Substitutions in a minibinder against a rhodanese domain-containing protein

The starting design is a 94-residue, four-helix minibinder that sits across helices and loops of a rhodanese domain-containing protein from teleost fish. Every structure here, and every gain or loss in binding, is computed rather than measured.

Target: MYQEEDAVYRTVCECHCIPISNFHSTTRMANTVTKEISYEELKALVGKSPKLILIDVRSEEEVAKGHIPGSINIPLSTVEGALKMDPDEFKVRYGVTKPQLDAPELVFHCQIGKRGAMATTKAHELGYVNARNYAGAYSEWSKKEGK

Starting binder: QLLLRTILRMMDLVLEMYEHMSDSKELQRIYQRLSMLYFLAEKGILEKIVKRFVRKLFKRIKKIYYKNPHFFEDLRDAAEDSMKRIKNEIKKLQ

This is the structural model for those sequences.
Amino acid sequence: MYQEEDAVYRTVCECHCIPISNFHSTTRMANTVTKEISYEELKALVGKSPKLILIDVRSEEEVAKGHIPGSINIPLSTVEGALKMDPDEFKVRYGVTKPQLDAPELVFHCQIGKRGAMATTKAHELGYVNARNYAGAYSEWSKKEGK
Amino acid sequence: QLLLRTILRMMDLVLEMYEHMSDSKELQRIYQRLSMLYFLAEKGILEKIVKRFVRKLFKRIKKIYYKNPHFFEDLRDAAEDSMKRIKNEIKKLQ
Repeated sequence: MYQEEDAVYRTVCECHCIPISNFHSTTRMANTVTKEISYEELKALVGKSPKLILIDVRSEEEVAKGHIPGSINIPLSTVEGALKMDPDEFKVRYGVTKPQLDAPELVFHCQIGKRGAMATTKAHELGYVNARNYAGAYSEWSKKEGK
Repeated sequence: QLLLRTILRMMDLVLEMYEHMSDSKELQRIYQRLSMLYFLAEKGILEKIVKRFVRKLFKRIKKIYYKNPHFFEDLRDAAEDSMKRIKNEIKKLQ
């Protein structure tokens, strides 16, 4: 059984030239250095800055149990596709205008900080030069907001 | 498409678990296999085999989750809701 599974994956990767390292960010997640934003700075923007684009990269099930007001849920598995998406499609799917590459207040966050850092790194690779990670993430936000 | 959605939901669950159980090579391997299955499902290639491996990988994900409860206590409700949705989606794929 395991040998059959390995053979199928190997054959398909070879036949379709699929890079097996498409999840390659998982091998370096713990060591990623990213631009960060503090709770205090983010709190000053939430509900007050129309330029804020706050992307929650947690699962739908996590967001259903609570989220930062005004955040947009784009699970990490789909973030790269979302940021490469045509702007009109992005607007239809997420209900907001796709961020410009130089957007000054583009922030990613997750539950405890690691997924948000990965999303921020991907955004930088795609040219979003000002993207920042809220490293305290929802665990810090919910604690400080008394939730 | 239900198959694509199911695979994405499994990938999100694995990333959530990986955040709490970092450096797990088994979770990394499962994610890589899910990424391949997503590609195959998107292209419509080998769909019966893809569905079989989706079921097998889901069983592995559940085993890791329940065998390591100390890593996942803070996300228990969200993870178990995700597993319930995945289970129901897999039943519909048959």

The binder's first helix runs past target Leu76 to Thr78 and Ile112 to Arg115. Its second and third helices cover the region around target Tyr9, and its fourth faces target Glu60, Glu61 and Lys65. Each mutant is built on and compared with the template, the best design so far, and its substitutions carry forward only if it becomes the new template.

The first mutant has leucine in place of Glu19 and phenylalanine in place of Tyr31. Binder Glu19 hydrogen-bonds to the backbone of target Gly113, Lys114 and Arg115 and forms a salt bridge with Arg115, while Tyr31 rests on target Phe23. With this pair, the binder's predicted hold loosens sharply. No reliable pose emerges, but leucine could make none of the glutamate's polar bonds.

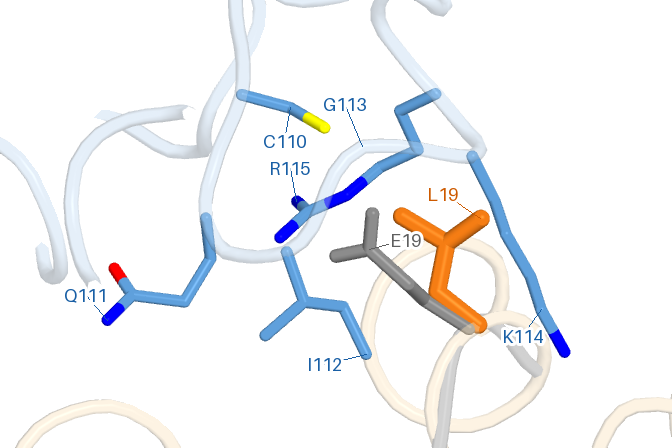
Leucine (orange) in place of Glu19 (gray), overlaid on the template's pose beside target Cys110 to Arg115 (blue). Here and below, any dashes link polar atoms that lie close in one sampled model; the discussion ignores those that don't recur across predictions.

Next come glutamine in place of Glu19, at that same backbone site, and methionine in place of Arg60, which hydrogen-bonds to target Tyr2. Computed affinity turns out far lower, and the binder cannot be placed with confidence. Glutamine keeps roughly glutamate's shape, so the missing charge may matter, though the arginine is lost too.

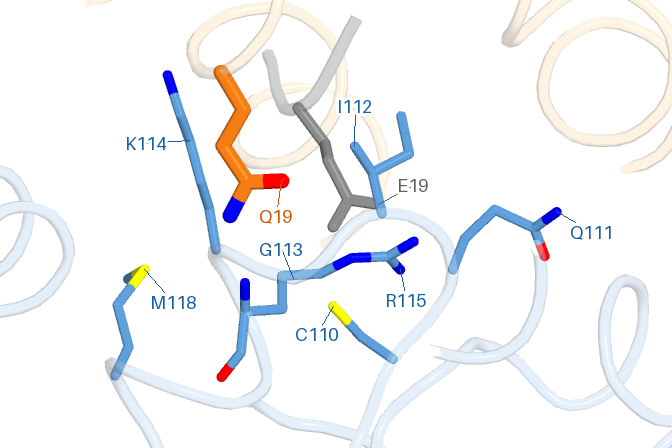
Glutamine in place of Glu19, with target Cys110 to Arg115 and Met118.

Another mutant puts tryptophan in place of Glu19 and isoleucine in place of His20, which only grazes target Ile112. Once these are introduced, the modelled interaction weakens greatly, leaving no dependable pose. A bulky indole is probably a poor match for backbone amides that suit a carboxylate.

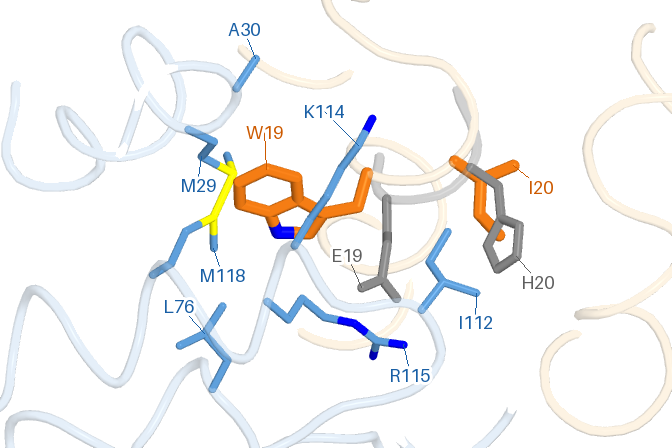
Tryptophan in place of Glu19 and isoleucine in place of His20, overlaid on the template's pose near target Ile112, Lys114 and Arg115.

Asparagine in place of Gln28 comes with phenylalanine in place of Leu57. The glutamine brushes target Phe23 and Thr27, and the leucine brushes target Tyr9. If tested, this mutant is expected to fall far behind the template. Its pose is uncertain, and such light contacts do not explain the drop.

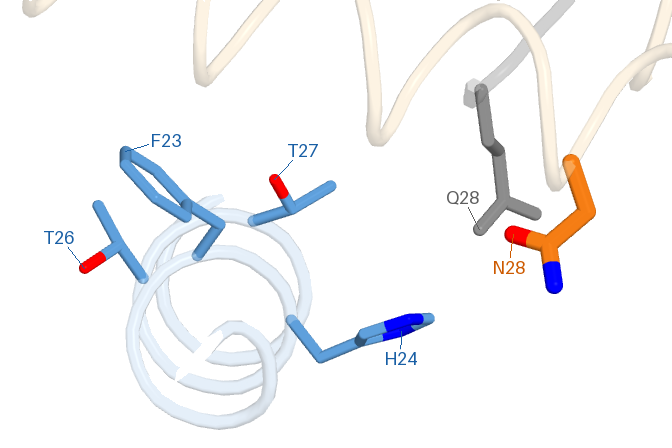
Asparagine in place of Gln28, with target Phe23, His24, Thr26 and Thr27.

Now take valine in place of Leu37, which lies against target Tyr9, and lysine in place of Arg85, which forms salt bridges with target Glu60 and Glu61. With both, the predicted hold tightens greatly, and this becomes the template. Val37 hardly reaches Tyr9, and Lys85 pairs only with Glu61. Elsewhere, binder Gln32 gains target Phe23 and binder Leu40 gains target Ile18, while binder Phe53 loses target Glu5. The smaller valine may let the second helix settle differently, but neither substitution can be credited alone.

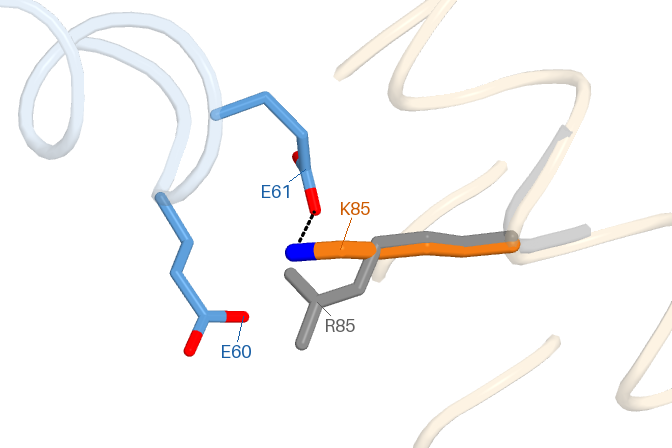
Lysine in place of Arg85, with target Glu60 and Glu61.

On this template, methionine goes in place of Tyr18 and serine in place of Tyr31. Both tyrosines touch target Phe23, and Tyr31 also meets target Thr26. Predicted affinity turns out much lower, with no trustworthy pose. Removing both rings plausibly strips away the packing around Phe23.

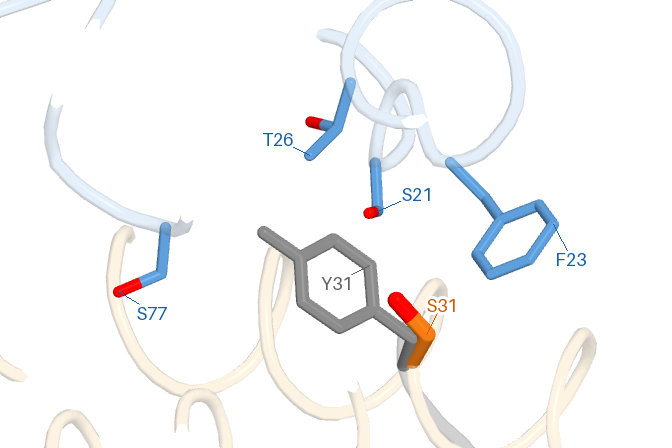
Serine in place of Tyr31, overlaid on the template's pose near target Ser21, Phe23, Thr26 and Ser77.

The next has isoleucine in place of Asp12 and leucine in place of Tyr18, the neighbour of target Phe23. The aspartate touches target Pro75 and hydrogen-bonds to the side chain and backbone of target Ser77. Once both are in, the computed interaction weakens severely and the pose is unresolved. Isoleucine cannot supply those hydrogen bonds, which may be part of the cost.

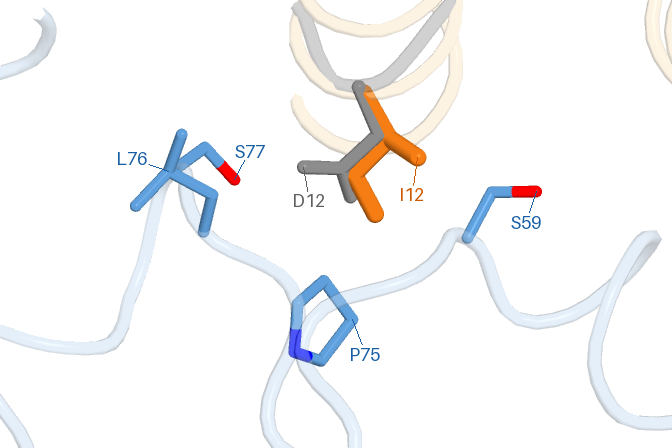
Isoleucine in place of Asp12, overlaid on the template's pose near target Ser59 and Pro75 to Ser77.

Aspartate in place of Glu16 is paired with tryptophan in place of Asp77. Binder Glu16 lies against target Arg115 and the like-charged Glu62, and binder Asp77 against target Lys65. In a test, the prediction is that this pair would trail the template badly. There is no firm pose, but aspartate keeps the negative charge with less reach, and tryptophan trades an acid for bulk beside a lysine. Either could hurt.

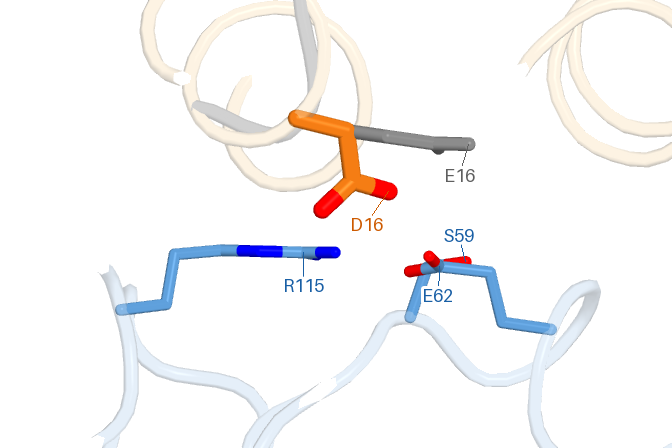
Aspartate in place of Glu16, with target Ser59, Glu62 and Arg115.

Then comes arginine in place of Gln32, which rests on target Phe23, with glutamate in place of Asp81, the salt-bridge partner of target Lys65. With these, the modelled hold loosens. Arg32 only skims target Tyr9, Phe23 and His24, Glu81 lies against target Glu61, and binder Ala78 loses Lys65. The lost salt bridge and thinner packing are both likely contributors.

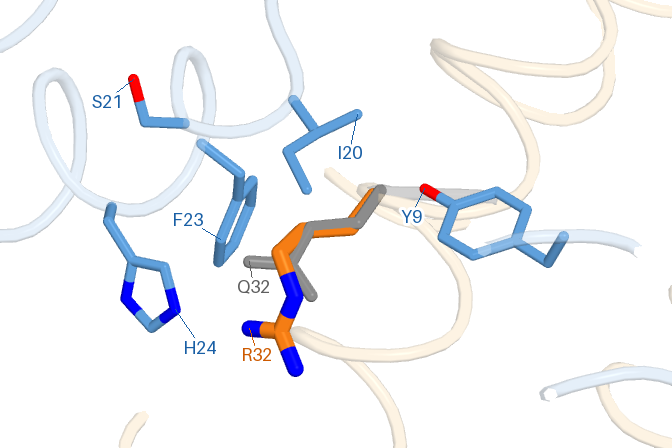
Arginine in place of Gln32, with target Tyr9, Phe23 and His24.

Alanine goes in place of both Leu15 and Tyr18. The leucine contacts target Thr26, Leu76 and Ser77, and the tyrosine target Phe23. Computed affinity turns out far lower. Ala15 now touches target Arg115, and Ala18 scarcely reaches target Lys114. Binder Gln28, Tyr31 and Gln32 all lose Phe23, although binder His20, Arg33 and Met36 pick up target Ile112, Tyr2 and Phe23, respectively. The larger side chains probably fill space that methyl groups cannot.

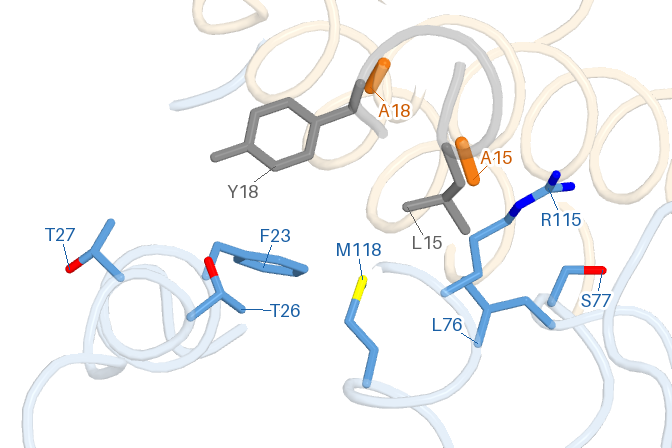
Alanine in place of Leu15 and Tyr18, with target Phe23, Thr26, Leu76, Ser77 and Arg115.

Asparagine goes in place of both Asp12 and Asp81, the partners of target Ser77 and Lys65. Once the amides are introduced, the predicted interaction weakens greatly, with no credible pose. Shape hardly changes, which suggests that charge or hydrogen-bond acceptance matters at one or both sites.

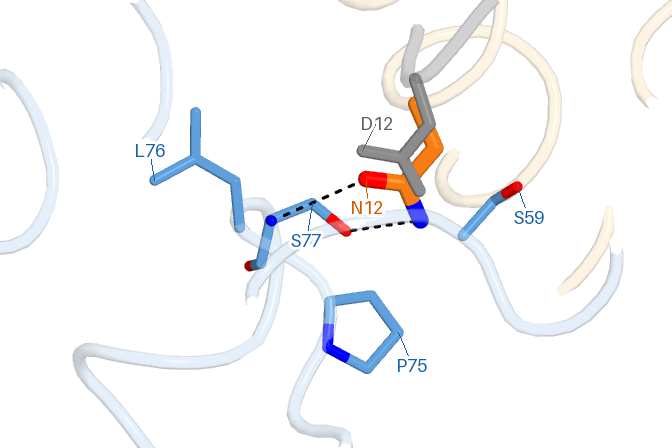
Asparagine in place of Asp12, with target Ser59 and Pro75 to Ser77.

Another mutant has glutamate in place of Arg60, which now leans on target Tyr2, and valine in place of Asp77, beside target Lys65. If tested, it is expected to land far behind the template. Glu60 of the binder sits near target Glu5, so repulsion is a plausible cause. Val77 still touches Lys65, while binder Ala78 loses that contact and binder His20 gains target Ile112.

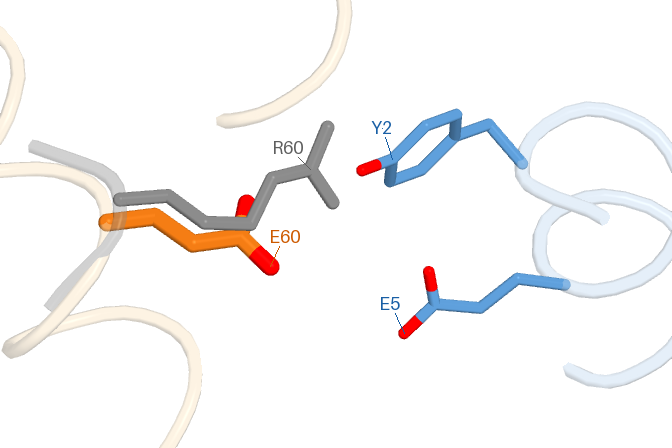
Glutamate in place of Arg60, with target Tyr2 and Glu5.

Valine in place of Arg33 comes with leucine in place of Met36. Both original residues touch target Tyr9; the arginine also forms a salt bridge with target Asp6, and the methionine meets target Cys13. With this pair, the predicted hold loosens drastically and the binder shifts. Val33 has no lasting contact, and Leu36 moves to target Val12 and Ile18. Binder Leu40, Ile45 and Ala78 lose target Ile18, His16 and Lys65, respectively, though Glu19 gains a backbone hydrogen bond to target Ile112. The long original side chains may keep the second helix in register.

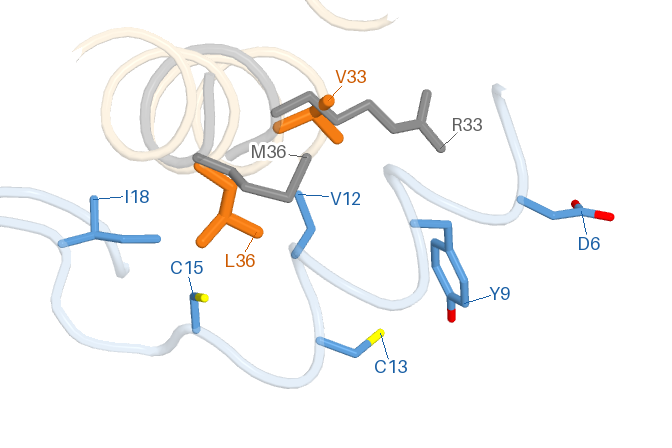
Leucine in place of Met36 and valine in place of Arg33, with target Asp6, Tyr9, Val12, Cys13 and Ile18.

Next are phenylalanine in place of Tyr18, against target Phe23, and lysine in place of Glu19, bonded to target Lys114 and Arg115. Modelled affinity turns out much lower, and no pose is convincing. Since the ring survives, the likelier cause is the charge reversal beside two basic residues.

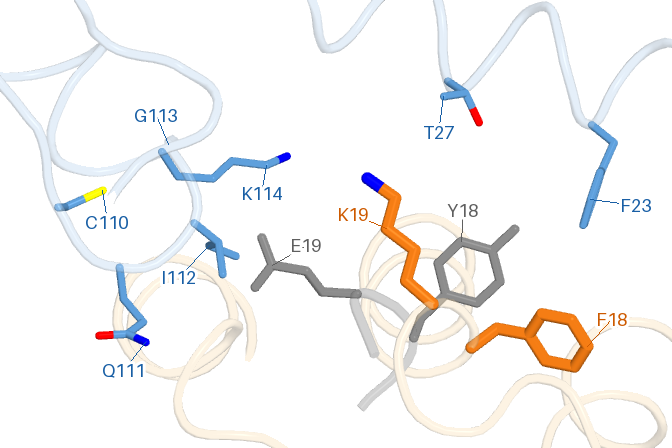
Lysine in place of Glu19 and phenylalanine in place of Tyr18, with target Phe23, Thr27 and Cys110 to Lys114.

Methionine in place of Glu16 is combined with glutamate in place of Asp74. Binder Glu16 lies against target Glu62 and Arg115, while Asp74 sits in a loop with no stable target contact. Once these are introduced, the predicted interaction strengthens, and this becomes the template. Met16 keeps both contacts without the like charge, and Glu74 still has no steady partner. Binder Phe53 regains target Glu5, and binder Glu19 now lies near Glu62. Binder Asp12 loses its backbone bond to target Ser77, and Leu40 and Ala78 lose target Ile18 and Lys65. Relief of repulsion at position 16 is a reasonable reading, though no mutant isolates it.

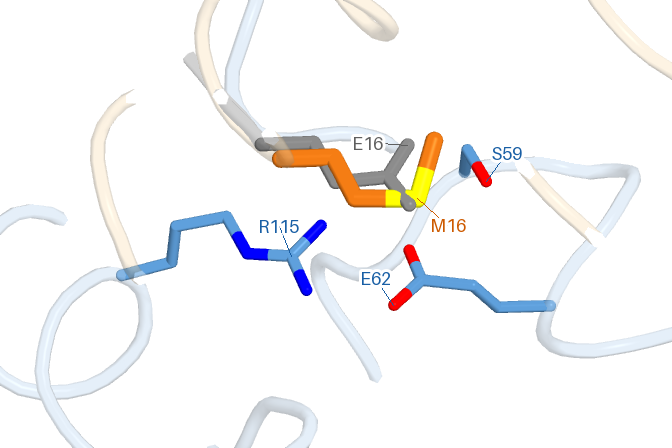
Methionine in place of Glu16, with target Ser59, Glu62 and Arg115.

That mutant is the best overall, predicted to be far better than the start, and it carries Met16, Val37, Glu74 and Lys85.

Final binder: QLLLRTILRMMDLVLMMYEHMSDSKELQRIYQRLSMVYFLAEKGILEKIVKRFVRKLFKRIKKIYYKNPHFFEELRDAAEDSMKKIKNEIKKLQ

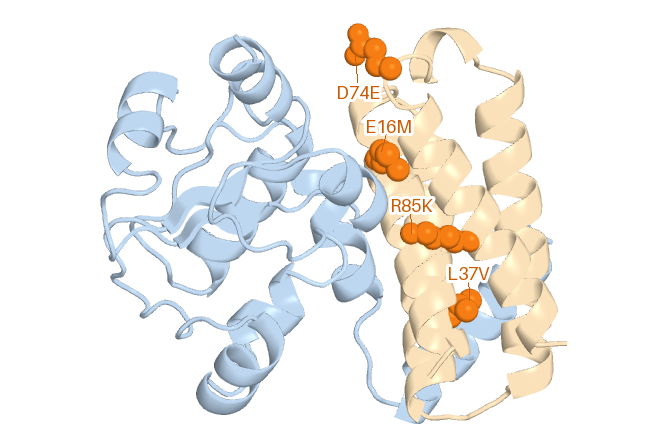
The final complex, with the target pale blue, the binder pale orange and side chains that differ from the start as orange spheres.

Because the substitutions come in pairs, advice on any one position is an inference. On the first helix, the predictions favor glutamate at 19 for the backbone of target Gly113 to Arg115, aspartate at 12 for target Ser77, and a leucine-sized hydrophobe at 15 for target Leu76. At 16 they favor a long, uncharged side chain between target Glu62 and Arg115.

Elsewhere they favor binder Arg33 and Met36 facing target Asp6 and Tyr9, binder Asp81 opposite target Lys65, and the combination of Val37 and Lys85. The binder's tyrosines at 18 and 31 look worth keeping, although their packing on target Phe23 does not persist in the final model. The predictions argue against removing the charge at 12 or 19, trimming the large side chains at 15, 18, 31 and 33, and putting an acid at 60, next to target Glu5.